How can an antibody grip an exposed β-strand whose surroundings mix charged side chains with nonpolar ones? The site on the energy transducer TonB from Stenotrophomonas poses this problem: backbone groups need hydrogen-bond partners, and covering a hydrophobic patch can also strip water from a nearby charge.

The target sequence is: MSAAERRVYLLQEQAHAIALATEGQSPDARLAETYASVDAASQHLYPVQLDDRRRPERGDGTAIIFVRVDEHGNHDGAELVRGSGSAALDEAAVQATTRWRYTAASRDGVPVPGIVRIMVSLDEL

The starting antibody Fv is: VH: QVQLQESGPGLVKPSQTLSLTCTVSAYSITGIRQLNWIRQHPGKGLEWIGYIHHNGNTNYNPSLKSRVTISRDTSKNQFSLKLSSVTAADTAVYYCARGSVFGYFASWGQGTTLTVSS VL: DIQMTQSPSSLSASVGDRVTITCRASQNIGSSLAWYQQKPGKVPKPLIYSASSLVSGVPSRFSGSGSGTDFTLTISSLQPEDVATYFCHQSYSRSYTFGAGTKLELK

A model of the two together, with the target as the first chain:
Amino acid sequence: MSAAERRVYLLQEQAHAIALATEGQSPDARLAETYASVDAASQHLYPVQLDDRRRPERGDGTAIIFVRVDEHGNHDGAELVRGSGSAALDEAAVQATTRWRYTAASRDGVPVPGIVRIMVSLDEL
Amino acid sequence: QVQLQESGPGLVKPSQTLSLTCTVSAYSITGIRQLNWIRQHPGKGLEWIGYIHHNGNTNYNPSLKSRVTISRDTSKNQFSLKLSSVTAADTAVYYCARGSVFGYFASWGQGTTLTVSS
Amino acid sequence: DIQMTQSPSSLSASVGDRVTITCRASQNIGSSLAWYQQKPGKVPKPLIYSASSLVSGVPSRFSGSGSGTDFTLTISSLQPEDVATYFCHQSYSRSYTFGAGTKLELK
């Protein structure tokens, strides 16, 4: 598969995942009174670390990651839904999400699973 | 889009260990939430075997877990299933599948048939 | 393990009919339910996730409803290409289980 064909493929997958995430917020939290969230203080304590911050020749330097947060507020897996164009940034970003703290979504006061959208940009590192 | 392709022996004798490999293309397996193995017995429904999480942790169907090992090789962008001590009851089509953060199997391989026969 | 009971096990319907397939969980699974379509000789294809959310590219005649223990997949106007077996799948527990399937045929 050529690089151009692979890029089209990744963009189509990313567009589909973004459309699902933005259509009605997190699917598991659609009827929730509160959405899942990430603790900003924990992101500051465990920032995304990247040595090579050169802007990639392709991509806009922003990774989009969905993190599933279970009903206990635990990280229940992450998915890179849009690559930045930098494999190093993408890997570092996905790994960093495992160190952060999360709050579960709730519906009628009951904790439920939810999704947090994480954006990591080279410009903000 | 993510493409998955199973490969394996097709035929295995009873008591042997089945070894299957799923090759993932167009996407790094480190960016996929869960890499799953699922099987379908002849004329029957689907049975989830287990997954390996993006962080390397595994989880297995309790009915199979004493015989199952799932592992990955990130340098080859592959993950594998080993099922020990096979019997005729393990004859099935075996699928690898991507488990999304939305809790469904979003991408499936084409499947590979395994027959356990003397 | 959470048992998923599908009904009916099979049905026949005519083009244009409204078709309803049900799935019942042995315990409350919230909305953590997906539906798949498997045509003869093909791999399963996801249709619905989180009980009611339509997978991108799936025709709008497919819809899902329910929460807790009782779930429904509806085809509002059956088309010939909808001949398939349909499966539900719970992802509430980390021991994922599927329903036994519903075989849909044309009259």

Structures here are predictions, and every statement about binding is inferred from them without measurement. H: and L: mark the binder's heavy and light chains, each numbered sequentially; unprefixed residues belong to the target. Each mutant is made from, and compared with, the best design so far, called the parent.

## Mutant 1

What happens when two glycines gain side chains in H:G31L + H:G103D? The modelled interface improves. In CDR-H1, H:G31 offers only a backbone hydrogen bond to L80. Leucine keeps that bond and packs against L80 and the helix residues D90, E91 and V94. In CDR-H3, H:G103 hardly reaches R68, whereas aspartate lies against it and forms a salt bridge. The pose shifts, and H:Y27 also meets L80.

Filling a nonpolar gap and pairing a charge are both plausible gains, though their shares cannot be separated. Both edits enter the parent.

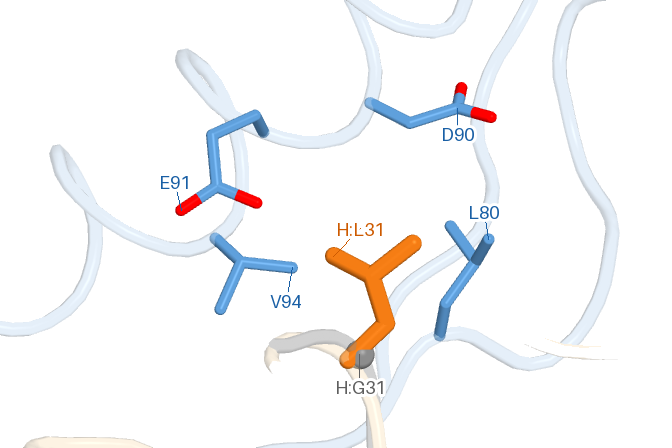
H:G31L is shown with L80, D90, E91 and V94, with the old side chain gray, the new one orange and target residues blue. Here and below, any dashes link polar atoms that lie close in one sampled model; some don't hold up in repeat predictions, and the text doesn't count them.

## Mutant 2

How does H:S100V in CDR-H3 fare? Computed binding goes up. Serine only grazes E79, while valine packs against it, probably using the hydrocarbon stem of the glutamate. As the pose adjusts, H:H54 gains contact with V94, H:V101 leaves A78, and H:R98 loses its salt bridge to E79. The added packing appears to outweigh these losses, and the edit is carried forward.

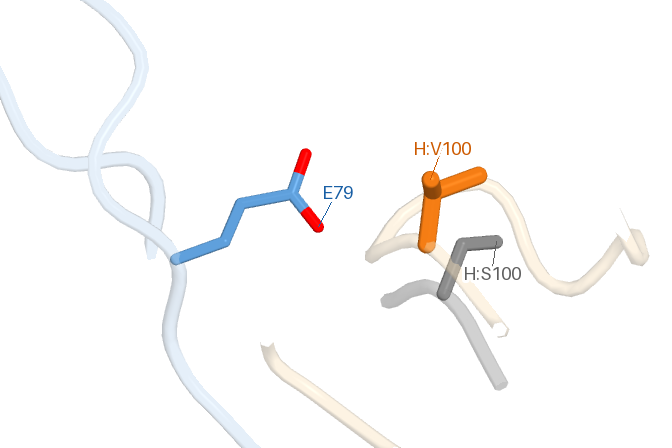
H:S100V is shown beside E79.

## Mutant 3

What follows from H:Y27W + H:V101T? The modelled interface deteriorates sharply, and no reliable pose emerges. In the parent, H:Y27 rests on L80, while H:V101 packs among F66, R68, E79 and I115 and hydrogen-bonds to R68 and E79 through its backbone. Threonine has valine's shape but puts a hydroxyl in this enclosed spot, and tryptophan needs more room than tyrosine. Either could be responsible, and neither is kept.

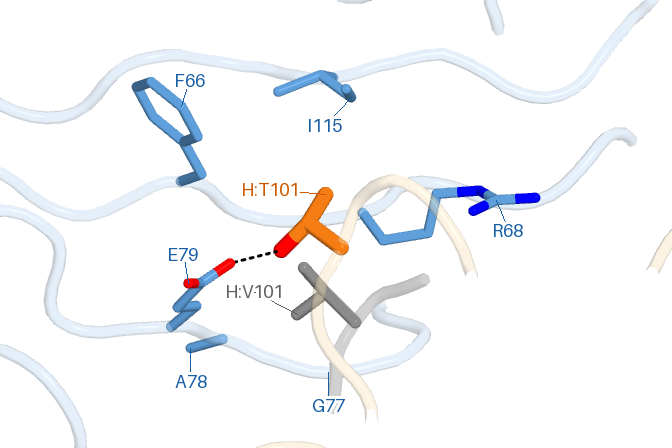
H:V101T is shown with F66, R68, G77, A78, E79 and I115.

## Mutant 4

Does the exchange of isomers in H:I32L matter? It yields a better predicted binder. This CDR-H1 residue has little direct contact: isoleucine brushes A78, and leucine brushes A78 and E79. The pose shifts, however, and neighboring H:R33 now packs on E79. Moving the branch away from the backbone may let the loop settle more closely along the strand. This mutant becomes the parent.

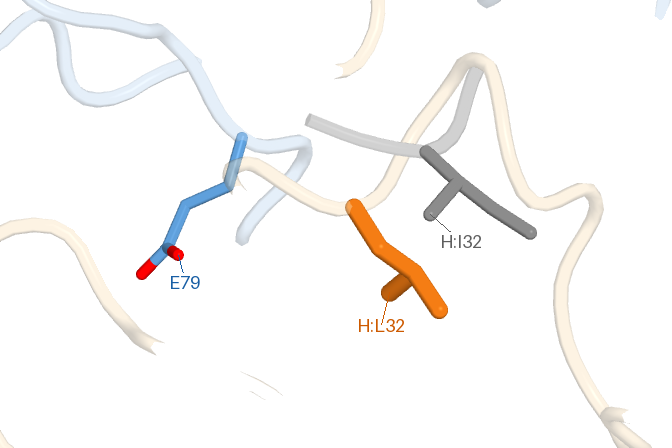
H:I32L is shown near E79.

## Mutant 5

What is the effect of H:R98F + H:V101T? The pair is computed to be strongly unfavorable, with no dependable placement of the binder. H:R98, at the base of CDR-H3, has only marginal contact with E79 in the parent, and phenylalanine removes its charge. Threonine again adds polarity at the spot among F66, R68, E79 and I115. It is common to this mutant and mutant 3, which raises suspicion without isolating it. The parent stays.

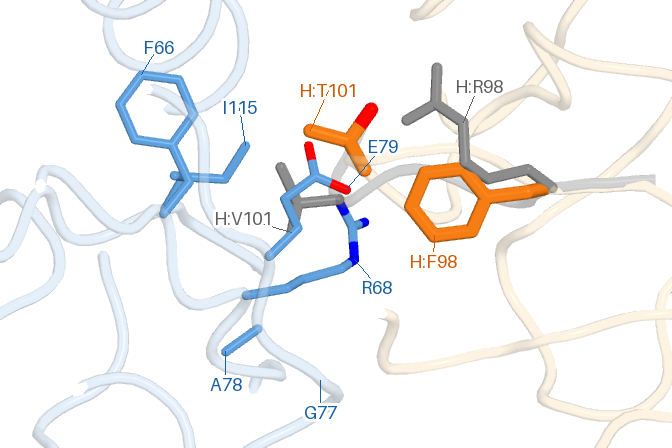
H:V101T and H:R98F are laid onto the parent's pose, with F66, R68, G77, A78, E79 and I115 drawn.

## Mutant 6

What does an aromatic ring do in H:L32F? Computed binding goes down steeply. Phenylalanine retains only the faint contact with A78, and the pose moves. H:R33 stops packing on A78 and E79, and H:S28 loses its hydrogen bond to E91. Together with mutant 4, this suggests that position 32 positions its neighbors, and that a ring is too bulky for the job. Leucine remains.

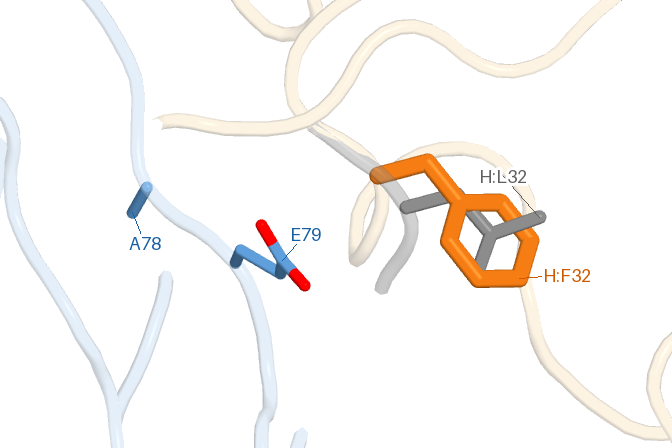
H:L32F is shown with A78 and E79.

## Mutant 7

How does H:R98I behave on its own? It makes a far poorer predicted binder, whose pose cannot be assigned with confidence. The arginine's slight contact with E79 does not explain so large an effect. It may support the shape of CDR-H3 or supply a useful positive charge near an acidic surface. Losing it could thus also account for mutant 5, whatever threonine does there. The arginine is retained.

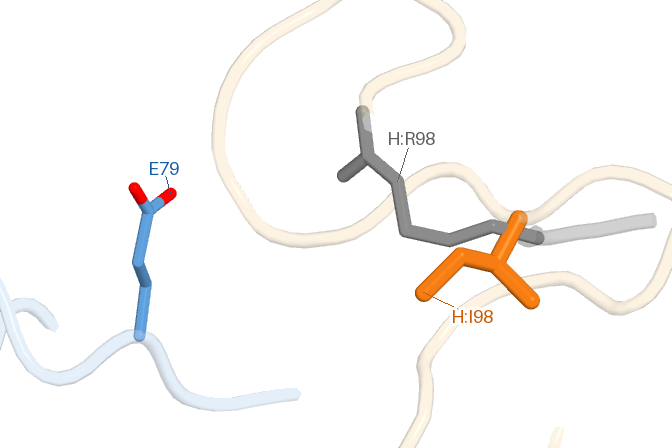
H:R98I is shown near E79.

## Mutant 8

What about L:Y92L in CDR-L3? The modelled interface deteriorates. Tyrosine just reaches the loop residue E71, while leucine makes no lasting target contact. The pose shifts and H:H53 comes to rest on D76. These small changes leave the cause unclear, although the ring may help support the surrounding loops. The edit is dropped.

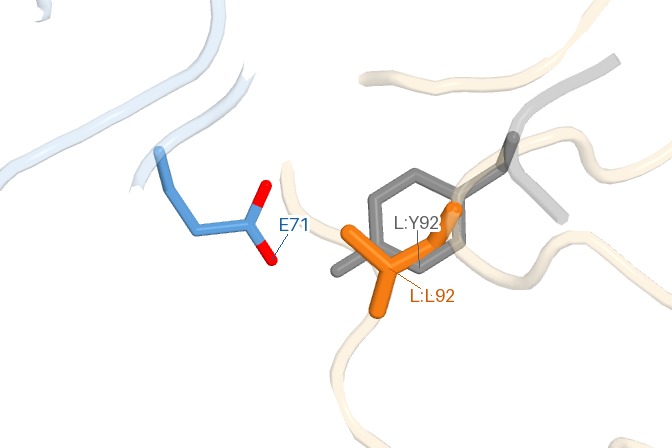
L:Y92L is shown near E71.

## Mutant 9

Where does H:N55H + H:V100Y lead? The result is a much poorer predicted binder. In CDR-H2, asparagine skims T98, and histidine adds only glancing contacts with H75 and G77. Tyrosine at 100 keeps E79 and extends to V81. In the shifted pose, H:R98 regains its salt bridge to E79, H:R33 bonds to E79 through its backbone, and H:H53 meets D76.

However, H:V101 loses its packing on R68 and E79, and H:H54 leaves V94. The larger side chains may buy new contacts by unseating more valuable ones, though neither edit is tested alone. Both are discarded.

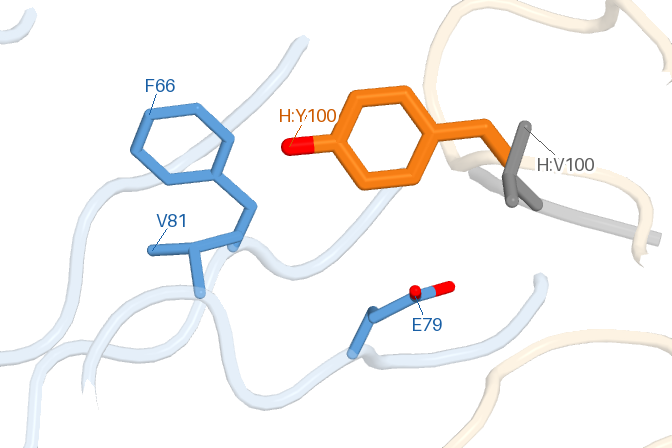
H:V100Y is shown with F66, E79 and V81.

## Mutant 10

How does the site respond to H:V101K? Computed binding goes down drastically, and no credible pose remains. Lysine might in principle pair with E79, but it replaces a compact group seated against F66 and I115 with a long, charged one next to R68. Crowding, repulsion and the cost of burying a charge are all likely penalties. Valine stays.

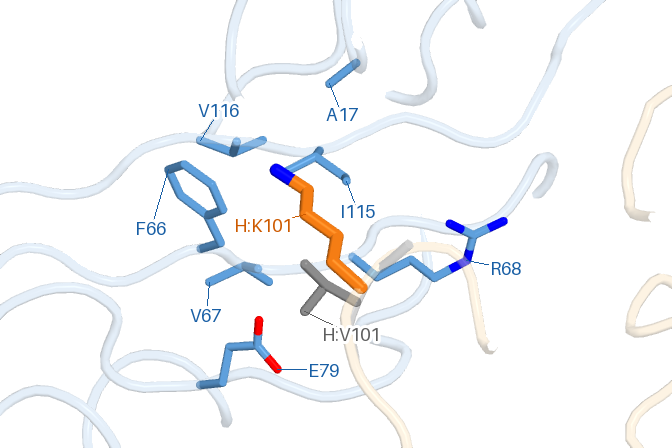
H:V101K is laid onto the parent's pose, with F66, R68, E79 and I115 among the residues drawn.

## Mutant 11

What changes with H:R33Y in CDR-H1? The edit is computed to be unfavorable. Arginine forms a salt bridge with D76, hydrogen-bonds to the D76 backbone, pairs backbone to backbone with A78, and packs along G77, A78 and E79. Tyrosine packs on R68, G77 and E79 but loses those polar links.

In the altered pose, H:H53 bonds to the D76 backbone, while H:H54 leaves V94 and H:D103 stops packing on R68. Like-charge approaches between H:R33 and R68 and between H:D103 and D76 disappear, yet that relief seems too small to repay the losses. The parent is unchanged.

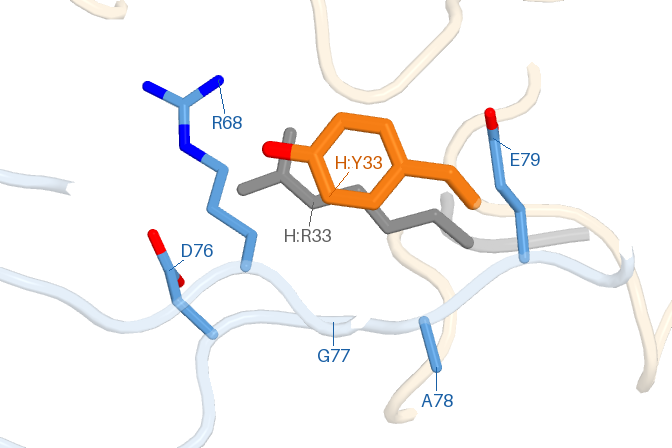
H:R33Y is shown with R68, D76, G77, A78 and E79.

## Mutant 12

What comes of H:F102R in CDR-H3? The modelled interface deteriorates severely. Phenylalanine packs on both F66 and I115, whereas arginine holds only I115. Elsewhere, H:H53 gains contact with D76 and H:D103 moves away from it. A charged, flexible chain is probably a poor substitute for a ring on this hydrophobic patch, so phenylalanine is kept.

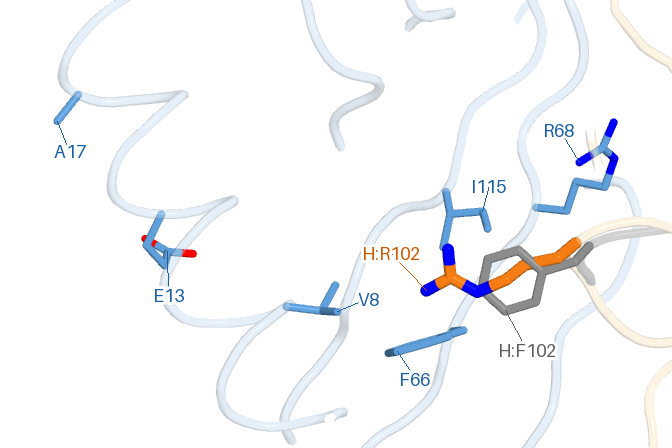
H:F102R is shown with V8, E13, A17, F66, R68 and I115.

## Mutant 13

How does the combination H:R33Y + L:S31I perform? Computed binding goes down. In CDR-L1, serine has no consistent target contact, while isoleucine packs on Q12, and the shifted pose lets H:Y27 bond to the G83 backbone. Tyrosine at 33 repeats the losses of mutant 11, including the links to D76 and A78. The new peripheral contacts apparently cannot replace them, and neither edit is adopted.

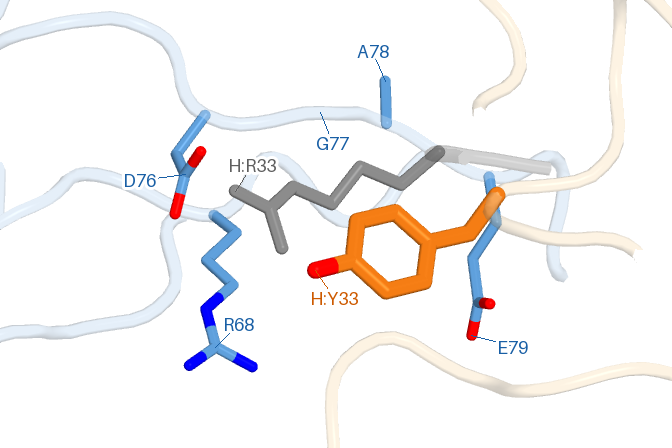
H:R33Y is shown among R68, D76, G77, A78 and E79.

## Mutant 14

And what of L:S31L alone? Predicted binding is essentially unchanged. Leucine grazes R107 where serine had no stable partner, and H:H53 packs on D76. This position seems too peripheral for the extra hydrophobic surface to count, so the parent stands.

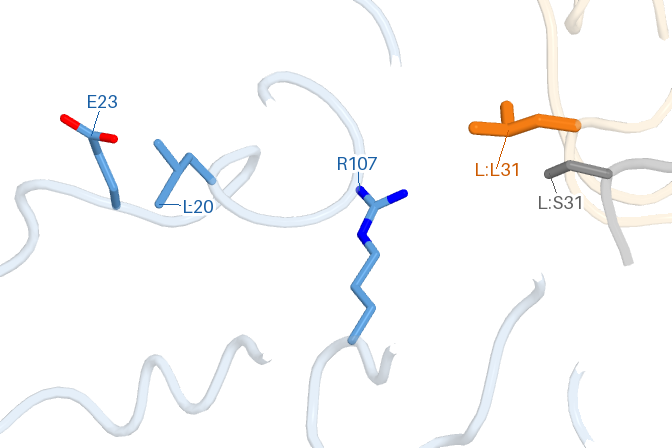
L:S31L is shown with L20, E23 and R107.

## What the target asks of a binder

The best design is mutant 4, carrying H:G31L + H:I32L + H:S100V + H:G103D. It is a far better predicted binder than the start, and its interface is modelled with confidence.

Its sequence is: VH: QVQLQESGPGLVKPSQTLSLTCTVSAYSITLLRQLNWIRQHPGKGLEWIGYIHHNGNTNYNPSLKSRVTISRDTSKNQFSLKLSSVTAADTAVYYCARGVVFDYFASWGQGTTLTVSS VL: DIQMTQSPSSLSASVGDRVTITCRASQNIGSSLAWYQQKPGKVPKPLIYSASSLVSGVPSRFSGSGSGTDFTLTISSLQPEDVATYFCHQSYSRSYTFGAGTKLELK

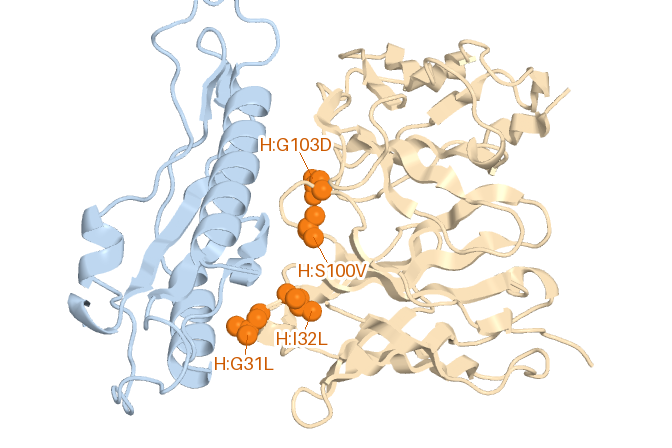
The final complex is shown with the target pale blue, the binder pale orange and the side chains that differ from the start as orange spheres.

The predictions favor a heavy chain that hydrogen-bonds to the target's strand backbone, through H:L31 at L80 and through H:R33 and H:H54 at A78, while H:S28 and H:T30 bond to E91. Around this frame they favor nonpolar side chains of fitting size: leucine at H:31 against L80 and V94, leucine at H:32, valines at H:100 and H:101, and phenylalanine at H:102 over F66 and I115. Charges suit places with a partner, as H:R33 has in D76 and H:D103 in R68. H:R98 and L:Y92 are worth keeping despite their sparse contacts.

The predictions disfavor positive charge at H:101 or H:102, an aromatic ring at H:32 or H:33, and a hydrophobic replacement for H:R98. Threonine at H:101 and tyrosine at H:100 are suspect, though seen only alongside other edits. Extra contacts at the rim are not expected to make up for disturbing the center.